The target is the ribonuclease P protein component.

Target sequence: MLPTENRLRRRQDFAAAVKRGRRAGRPLLVVHLQREAVPEAGSDRNSDSRPHVAEGLPPARAGFVVSKAVGPAVVRNAVKRRLRHLVGERLSRLPAGSLIVVRALPAAATAPYPDLAHDLDAALRRVLRSEPAGGAPTGTGR

Starting minibinder sequence: SEEEMIELIIALVELFDEEGAREIRREARRRGLSAEEVYRRAIRSIGNDEPELRDVIRELFEEWRANQ

In silico complex, binder last:
Amino acid sequence: MLPTENRLRRRQDFAAAVKRGRRAGRPLLVVHLQREAVPEAGSDRNSDSRPHVAEGLPPARAGFVVSKAVGPAVVRNAVKRRLRHLVGERLSRLPAGSLIVVRALPAAATAPYPDLAHDLDAALRRVLRSEPAGGAPTGTGR
Amino acid sequence: SEEEMIELIIALVELFDEEGAREIRREARRRGLSAEEVYRRAIRSIGNDEPELRDVIRELFEEWRANQ
């Protein structure tokens, strides 16, 4: 479903999203998003509020885990396939260089596709909120 | 550090098996488990149900061990 360049391929990418990424939990799923997976070796950045620019960054990459509690492998694979499709349709909303991990929760086993989409969109809105830019959040006001 | 590796492994297990992760965390605190002992429990918890996650955990631990 996802193009090869949009799949999490490396172990460090998975770990980075989970450990350092922003997390948003919803009833059907959890999203972890790391906006930029840049090596720590270099810090050659402009001094404005956006230290990590998107120039030369790879496209967004996604990984998926379906919780054991969702059910048997057939059910988990079906849920994972639906999440891959949903994220694939939303790749353009993800910043270049970002790493996203989506984890399905037990209620996803029986959730209608639109409910999965709704929860994914809500989680994405939360983790994509412009949080670190100015210290003073100006987004939704909530 | 070994504590950071332990925490990372447990966080990765939690993505798949929340109960298993809680059990590993509890035992690590009670018994002072090494990163290797945590790793072996994590691999057992994941089993063959999430092979990509299992590979991630294995590669992270093996890289860490090689640098000790």
């Amino acid at each position: 479903m996802l193009p090869t360049e949009n799949r999490l391929r490396r172990r460090q990418d998975f770990a980075a999203a989970v450990k350092r990424g922003r997390r948003a939990g919803r009833p059907l799923l959890v999203v972890h998003l790391q906006r930029e997976a840049v090596p720590e070796a270099g810090s050659d950045r402009n001094s404005d509020s956006r230290p990590h620019v998107a120039e030369g960054l790879p496209p967004a990459r996604a990984g998926f885990v379906v919780s054991k509690a969702v059910g048997p492998a057939v059910v988990r694979n079906a849920v994972k396939r639906r999440l891959r499709h949903l994220v694939g349709e939303r790749l353009s909303r993800l910043p270049a260089g970002s790493l996203i991990v989506v984890r399905a929760l037990p209620a996803a086993a029986t959730a209608p596709y639109p409910d999965l989409a709704h929860d994914l969109d809500a989680a994405l809105r939360r983790v994509l909120r412009s949080e670190p830019a100015g210290g003073a959040p100006t987004g939704t006001g909530r | 550090s070994e504590e950071e590796m332990i925490e990372l492994i447990i966080a990765l297990v939690e993505l798949f098996d929340e109960e298993g992760a809680r059990e590993i965390r509890r035992e690590a605190r009670r018994r002072g488990l090494s990163a290797e002992e945590v790793y072996r429990r994590a691999i057992r918890s994941i089993g063959n149900d999430e092979p990509e996650l299992r590979d991630v955990i294995r590669e992270l631990f093996e890289e860490w061990r090689a640098n000790q």

All structures and binding outcomes here are computed predictions, and none comes from an experiment.

## Round 1: A11V+E50N

Binder A11, in helix 1, has no steady contact with the target. Loop residue E50 rests against target V65, hydrogen-bonds to the V66 backbone and forms a salt bridge with K80. What does A11V+E50N do?

Prediction: The modelled interaction gets weaker, so the starting design remains the parent, the best so far. V11 only grazes target V18 and K19, and N50 only brushes target F64, V65, V66 and K80. Losing the glutamate's bonds may contribute, but either replacement could be responsible.

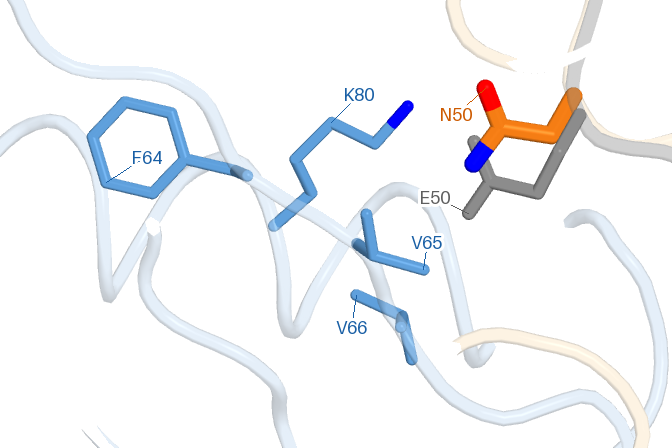
E50N near target F64, V65, V66 and K80, with the old side chain gray, the new one orange and target residues blue. The close-ups each come from a single predicted structure, whose polar contacts are dashed; a bond that most other predictions lack is treated as absent in the text.

## Round 2: E7R

Binder E7 lies in helix 1 and makes no lasting target contact. Does reversing its charge with E7R matter?

Prediction: Predicted binding is essentially unchanged, and the parent stays. R7 finds no steady partner either, which probably explains the indifference.

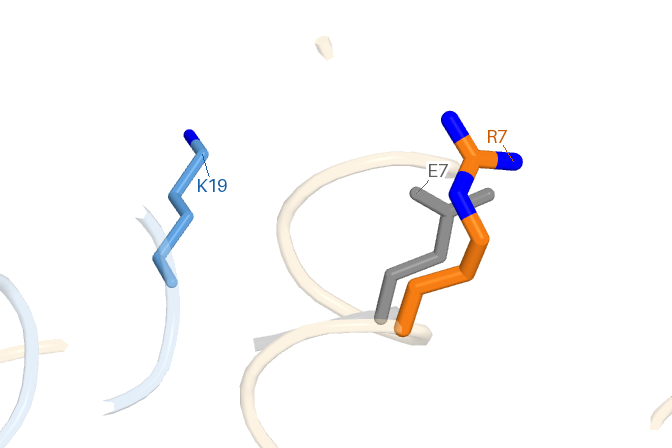
E7R, shown with target K19.

## Round 3: E14L+L60F

Binder E14, in helix 1, lightly touches target R103, while L60, in helix 4, lies against target R11. How does E14L+L60F fare?

Prediction: It brings a large predicted loss and is dropped. The variant cannot be placed reliably on the target, so its contacts offer no explanation. Removing an acid near an arginine and adding bulk at position 60 are both possible causes.

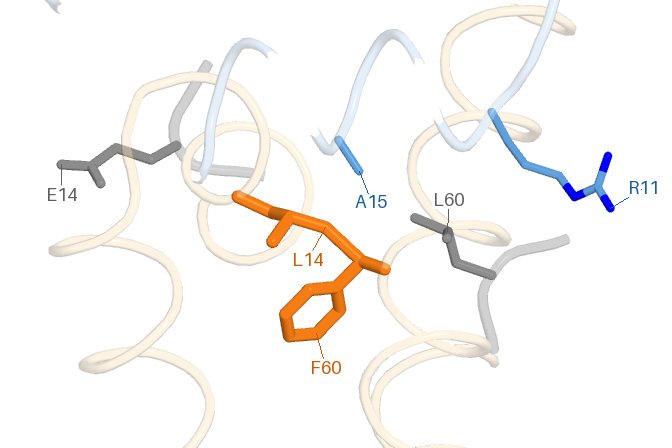
E14L+L60F laid onto the parent's pose, with target R11 and A15.

## Round 4: F16N

At the end of helix 1, binder F16 nestles against target S67, K68 and R76, and its backbone hydrogen-bonds to that of K68. What follows from F16N?

Prediction: The replacement is predicted to impair binding and is not kept. The bound arrangement becomes uncertain. Asparagine could in principle make the same backbone bond, so the missing ring is the likelier cause.

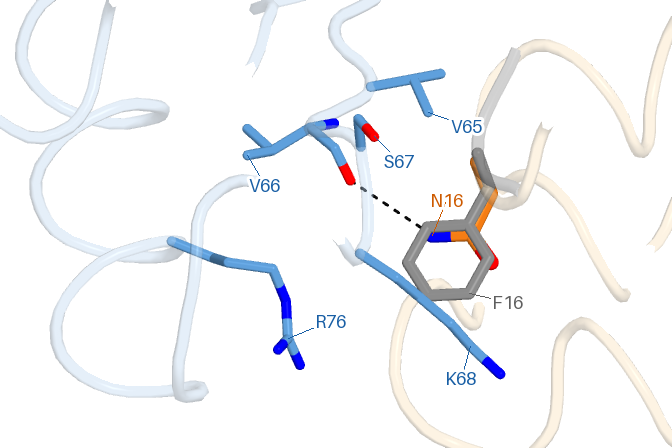
F16N beside target V65, V66, S67, K68 and R76.

## Round 5: E50V+L60V

Binder E50 engages target V65, V66 and K80, and binder L60 meets target R11. What happens with valine at both positions, E50V+L60V?

Prediction: The variant comes out level with the parent, which stays. V50 has no steady contact, and V60 shifts to target Q12. Elsewhere, binder L12 reaches target F14, and binder E52 takes over the salt bridge with target K80. That handover may offset the loss of E50.

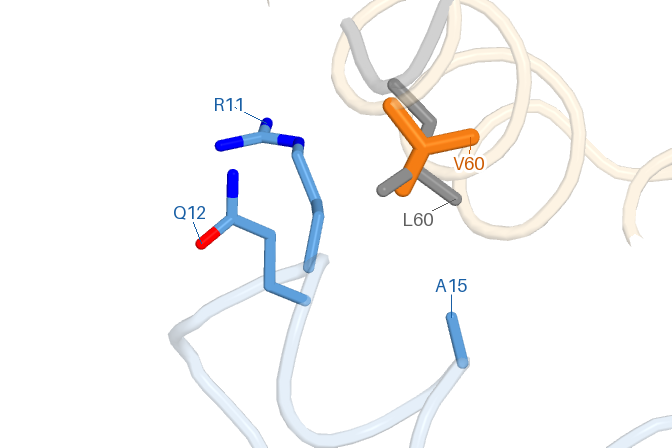
L60V with target R11, Q12 and A15.

## Round 6: E7Y+L15F

Binder L15, in helix 1, sits among target F14, V18, V65 and R103, whereas binder E7 has no regular partner. What do the two rings of E7Y+L15F bring?

Prediction: The pair comes out behind and is set aside. Y7 makes no steady contact. F15 keeps target V18, V65 and R103 and adds H32 and V101, but loses F14. The ring may fit this largely nonpolar patch less well than leucine, although its effect is not isolated.

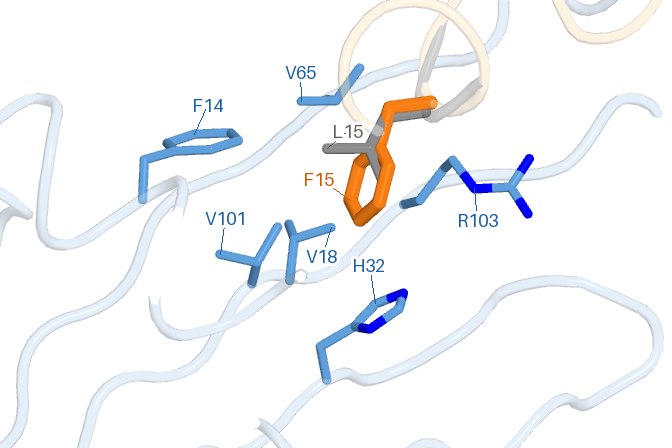
L15F among target F14, V18, H32, V65, V101 and R103.

## Round 7: L15E+V56W

Binder L15 has target R103 beside it, along with nonpolar F14, V18 and V65. Binder V56, in helix 4, leans on target R11 and F14. How does L15E+V56W compare?

Prediction: This is a predicted loss, and the parent stands. E15 forms a salt bridge with target R103 and keeps V18, but gives up F14 and V65. W56 contacts target F14 and G63, leaving R11. The new charge pair may not repay the lost nonpolar contact, and the bulky tryptophan could share the blame.

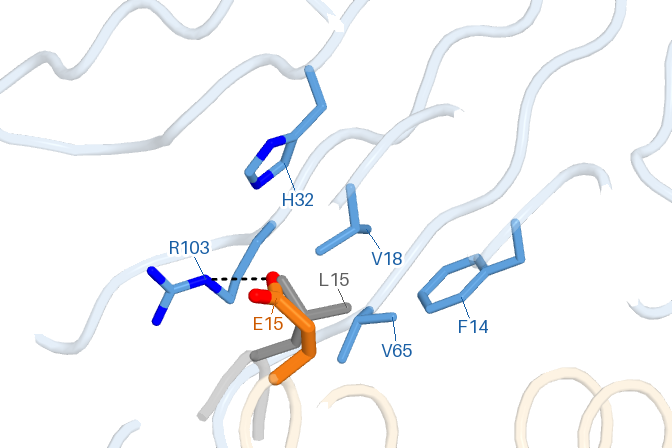
L15E with target F14, V18, H32, V65 and R103.

## Round 8: E4W+L15Y

In helix 1, binder E4 just brushes target K19, and L15 occupies the patch of target F14, V18, V65 and R103. What is the effect of E4W+L15Y?

Prediction: The modelled interaction gets weaker, and neither replacement is retained. W4 has no stable contact. Y15 meets target V18, H32, V65, V101 and R103, with hydrogen bonding to R103. Like phenylalanine and glutamate here, it loses target F14, hinting that leucine's fit matters more than added polar bonds.

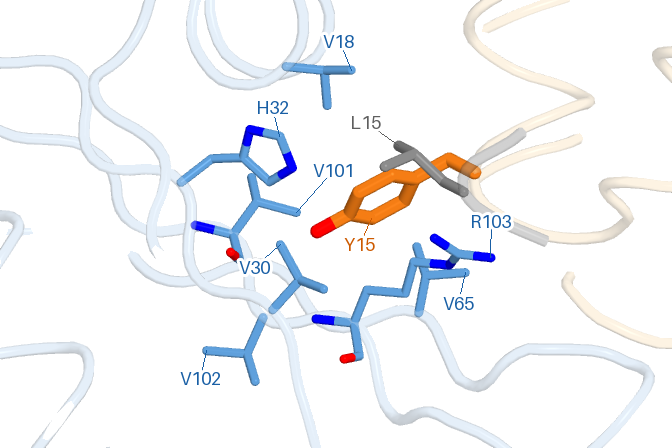
L15Y amid target residues including V18, H32, V65, V101 and R103.

## Round 9: F16V

Binder F16 lies along target S67, K68 and R76. What happens when F16V keeps the position nonpolar but changes its shape?

Prediction: The variant falls far behind and is discarded, with no dependable model of the complex. Valine is short, and its branching near the backbone is less comfortable in a helix. Together with F16N, this suggests that the site prefers a large, flat side chain.

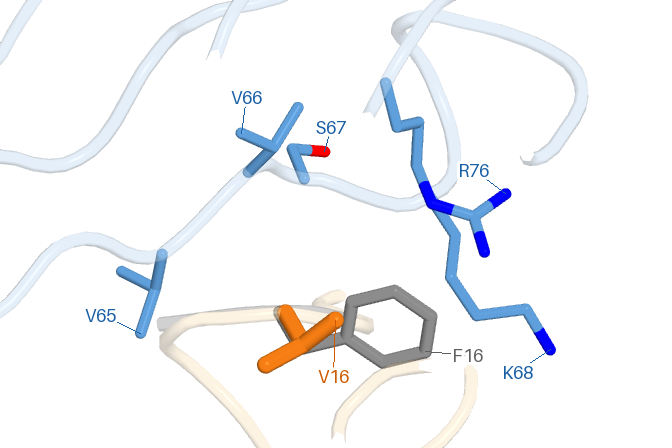
F16V beside target V65, V66, S67, K68 and R76.

## Round 10: V56I

Binder V56 touches target R11 and F14. What does one extra carbon, from V56I, change?

Prediction: Computed binding hardly moves, and the parent is retained. I56 keeps target F14 but not R11, and binder E50 slips off target V65. The position seems to tolerate a slightly larger side chain without profiting from it.

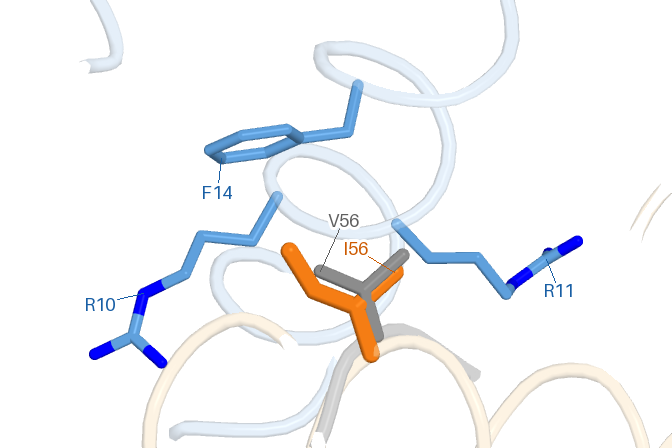
V56I with target R10, R11 and F14.

## Round 11: F16Y+A35L

Binder F16 contacts target S67, K68 and R76, while A35, in helix 3, has no steady target contact. Where does F16Y+A35L land?

Prediction: It is predicted to improve binding and becomes the parent. Y16 keeps target S67 and K68, including the backbone hydrogen bond, but no longer rests on R76. L35 stays out of the interface. These contacts do not explain the gain, and neither replacement can be credited alone.

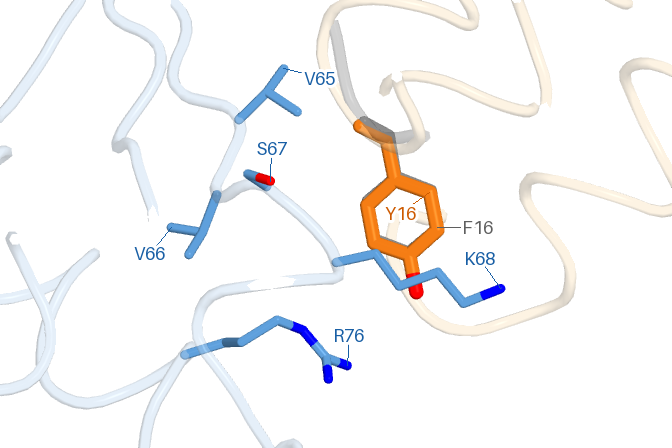
F16Y beside target V65, V66, S67, K68 and R76.

## Round 12: D49L

Binder loop residue D49 lies against target R76 and forms a salt bridge with it. What comes of removing the charge with D49L?

Prediction: Modelled binding holds about steady, and D49 is kept. L49 still touches target R76, while binder E50 gains a salt bridge to that arginine and binder Y16 settles against it. As in round 5, a nearby acid appears to cover for the missing one.

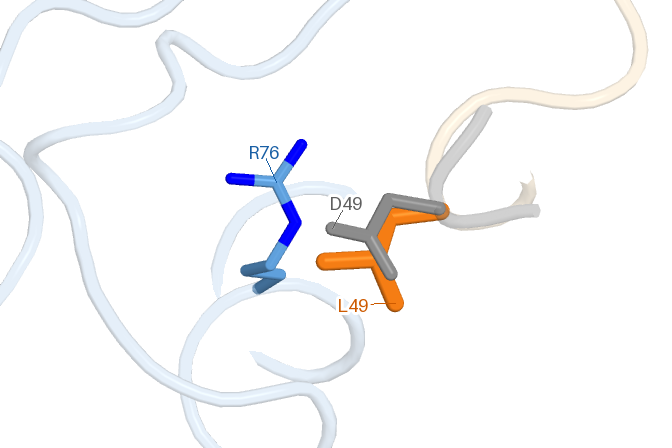
D49L next to target R76.

## Round 13: L15K+E52R

In this parent, binder L15 contacts target V18, V65 and R103, with a backbone hydrogen bond to R103. Binder E52, in helix 4, only skims target F14. How does L15K+E52R turn out?

Prediction: The predicted loss is large, and the pair is dropped. No trustworthy bound position emerges. Adding positive charge against a surface rich in arginine and lysine plausibly causes repulsion, and lysine may also be ill suited to the target's valines.

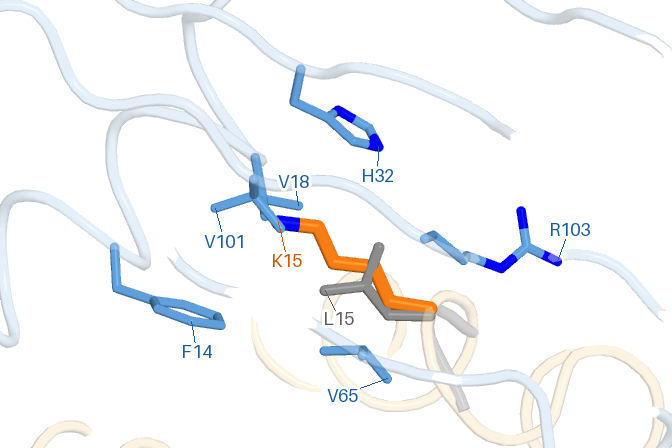
L15K laid onto the parent's pose, with target F14, V18, H32, V65, V101 and R103.

## Round 14: E52F

Binder E52 makes only glancing contact with target F14. What does an aromatic ring, from E52F, do there?

Prediction: The modelled interaction gets much stronger, and this variant becomes the parent. F52 lies against target R9, R11 and F14. Binder D55 gains contact and a salt bridge with target R11, and binder Y16 regains target R76. Binder L8, E18 and E50 stop packing against target A15, R103 and V65, respectively.

This single replacement accounts for the predicted gain. The ring probably works because it can cover both an aromatic neighbour and the long side chains of arginines, a surface the glutamate left largely unused.

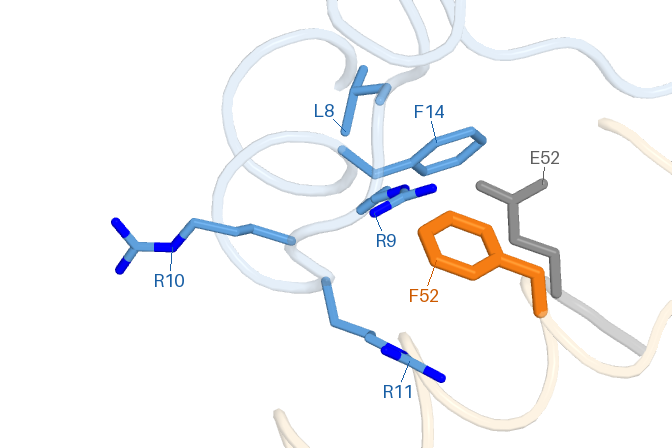
E52F with target L8, R9, R10, R11 and F14.

## Round 15: E63H

Binder E63, late in helix 4, hydrogen-bonds to target Q12. Does E63H shift the balance?

Prediction: There is no appreciable change in predicted binding, so the parent carries on. H63 makes no lasting contact, suggesting that this hydrogen bond contributes little.

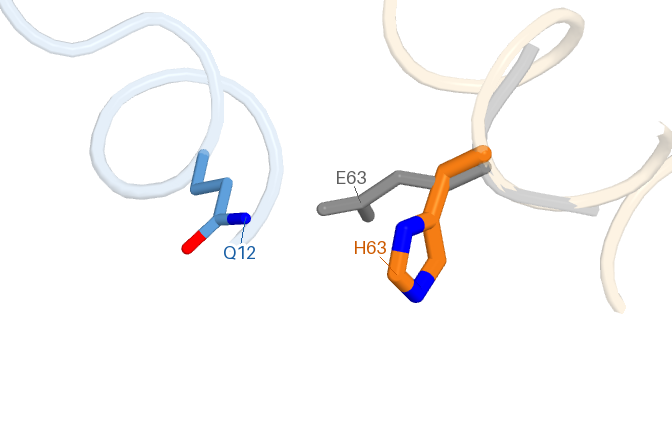
E63H near target Q12.

## Round 16: F52M+F61Y

Binder F52 touches target R9, R11 and F14, while F61, also in helix 4, has no steady target partner. What results from F52M+F61Y?

Prediction: The pair comes out far behind and is not adopted. M52 retains only target F14, and Y61 remains outside the interface. Binder V56 loses target A15 and binder E59 loses its salt bridge to target R11, though binder E50 gains a hydrogen bond to the target V66 backbone. Methionine probably cannot match the ring's broad face, but an effect of F61Y on the binder's fold cannot be excluded.

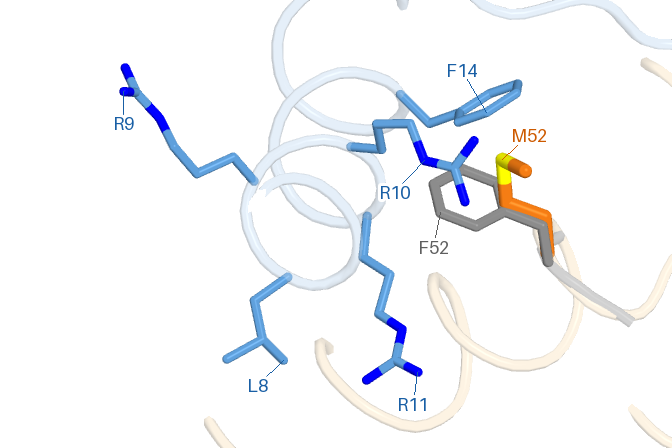
F52M with target L8, R9, R10, R11 and F14.

## Round 17: Y16F

Binder Y16 rests against target S67, K68 and R76 and shares a backbone hydrogen bond with K68. What happens when Y16F removes its hydroxyl?

Prediction: The two designs are roughly tied, and Y16 stays. F16 makes the same contacts, so the ring appears to matter more than the hydroxyl. This cautions against crediting tyrosine for round 11, although the parent has since changed.

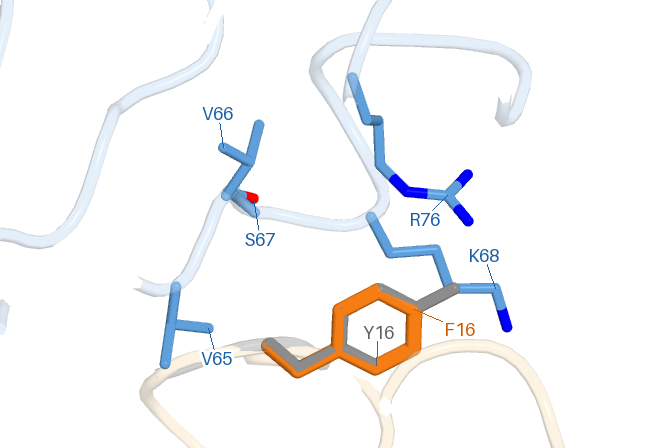
Y16F beside target V65, V66, S67, K68 and R76.

## Round 18: E50P+E62R

Binder E50 forms a salt bridge with target K80, and E62, in helix 4, has no persistent target contact. How does E50P+E62R fare?

Prediction: It is predicted to impair binding severely, and the parent stands. Neither new residue holds a target contact, and binder V56 loses target A15. Since E50V was tolerated in an earlier parent, the lost salt bridge may not be the whole story. Proline could distort the loop, E52 is no longer there to substitute, and R62 adds positive charge against a basic target.

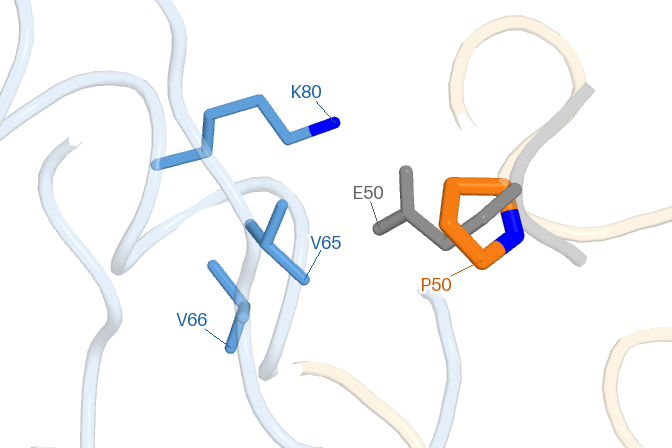
E50P with target V65, V66 and K80.

## The resulting design

The overall best is the design from round 14, carrying F16Y+A35L+E52F. It shows a large predicted gain over the start, and its interface is modelled with confidence.

Final sequence: SEEEMIELIIALVELYDEEGAREIRREARRRGLSLEEVYRRAIRSIGNDEPFLRDVIRELFEEWRANQ

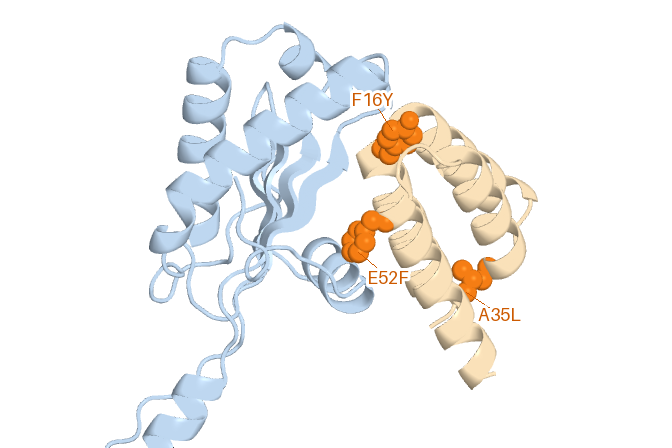
The whole final complex, with the target pale blue, the binder pale orange and side chains that differ from the start as orange spheres.

## What this target wants

The predictions favor aromatic rings at two binder positions. Phenylalanine at 52, against target R9, R11 and F14, gives the clearest predicted gain. At 16, either phenylalanine or tyrosine suits target S67, K68 and R76. Leucine remains the preferred choice at 15, against target F14, V65 and R103, although every alternative came with a second replacement. Binder L12, V56 and L60 add nonpolar contact around target F14, A15 and V18.

Around these, binder acids pair with the target's basic residues: D17 with K68, E18 with R103, D49 with R76, E50 with K80, and D55 and E59 with R11. The acids at 49 and 50 seem individually replaceable when a neighbour can take over, and positions 7 and 63 tolerate the single replacements tried.

The predictions argue against small side chains at 16 and against charged or aromatic ones at 15. On the less certain evidence of other paired replacements, they also discourage methionine or arginine at 52, proline at 50 together with arginine at 62, and the combinations A11V+E50N and E14L+L60F.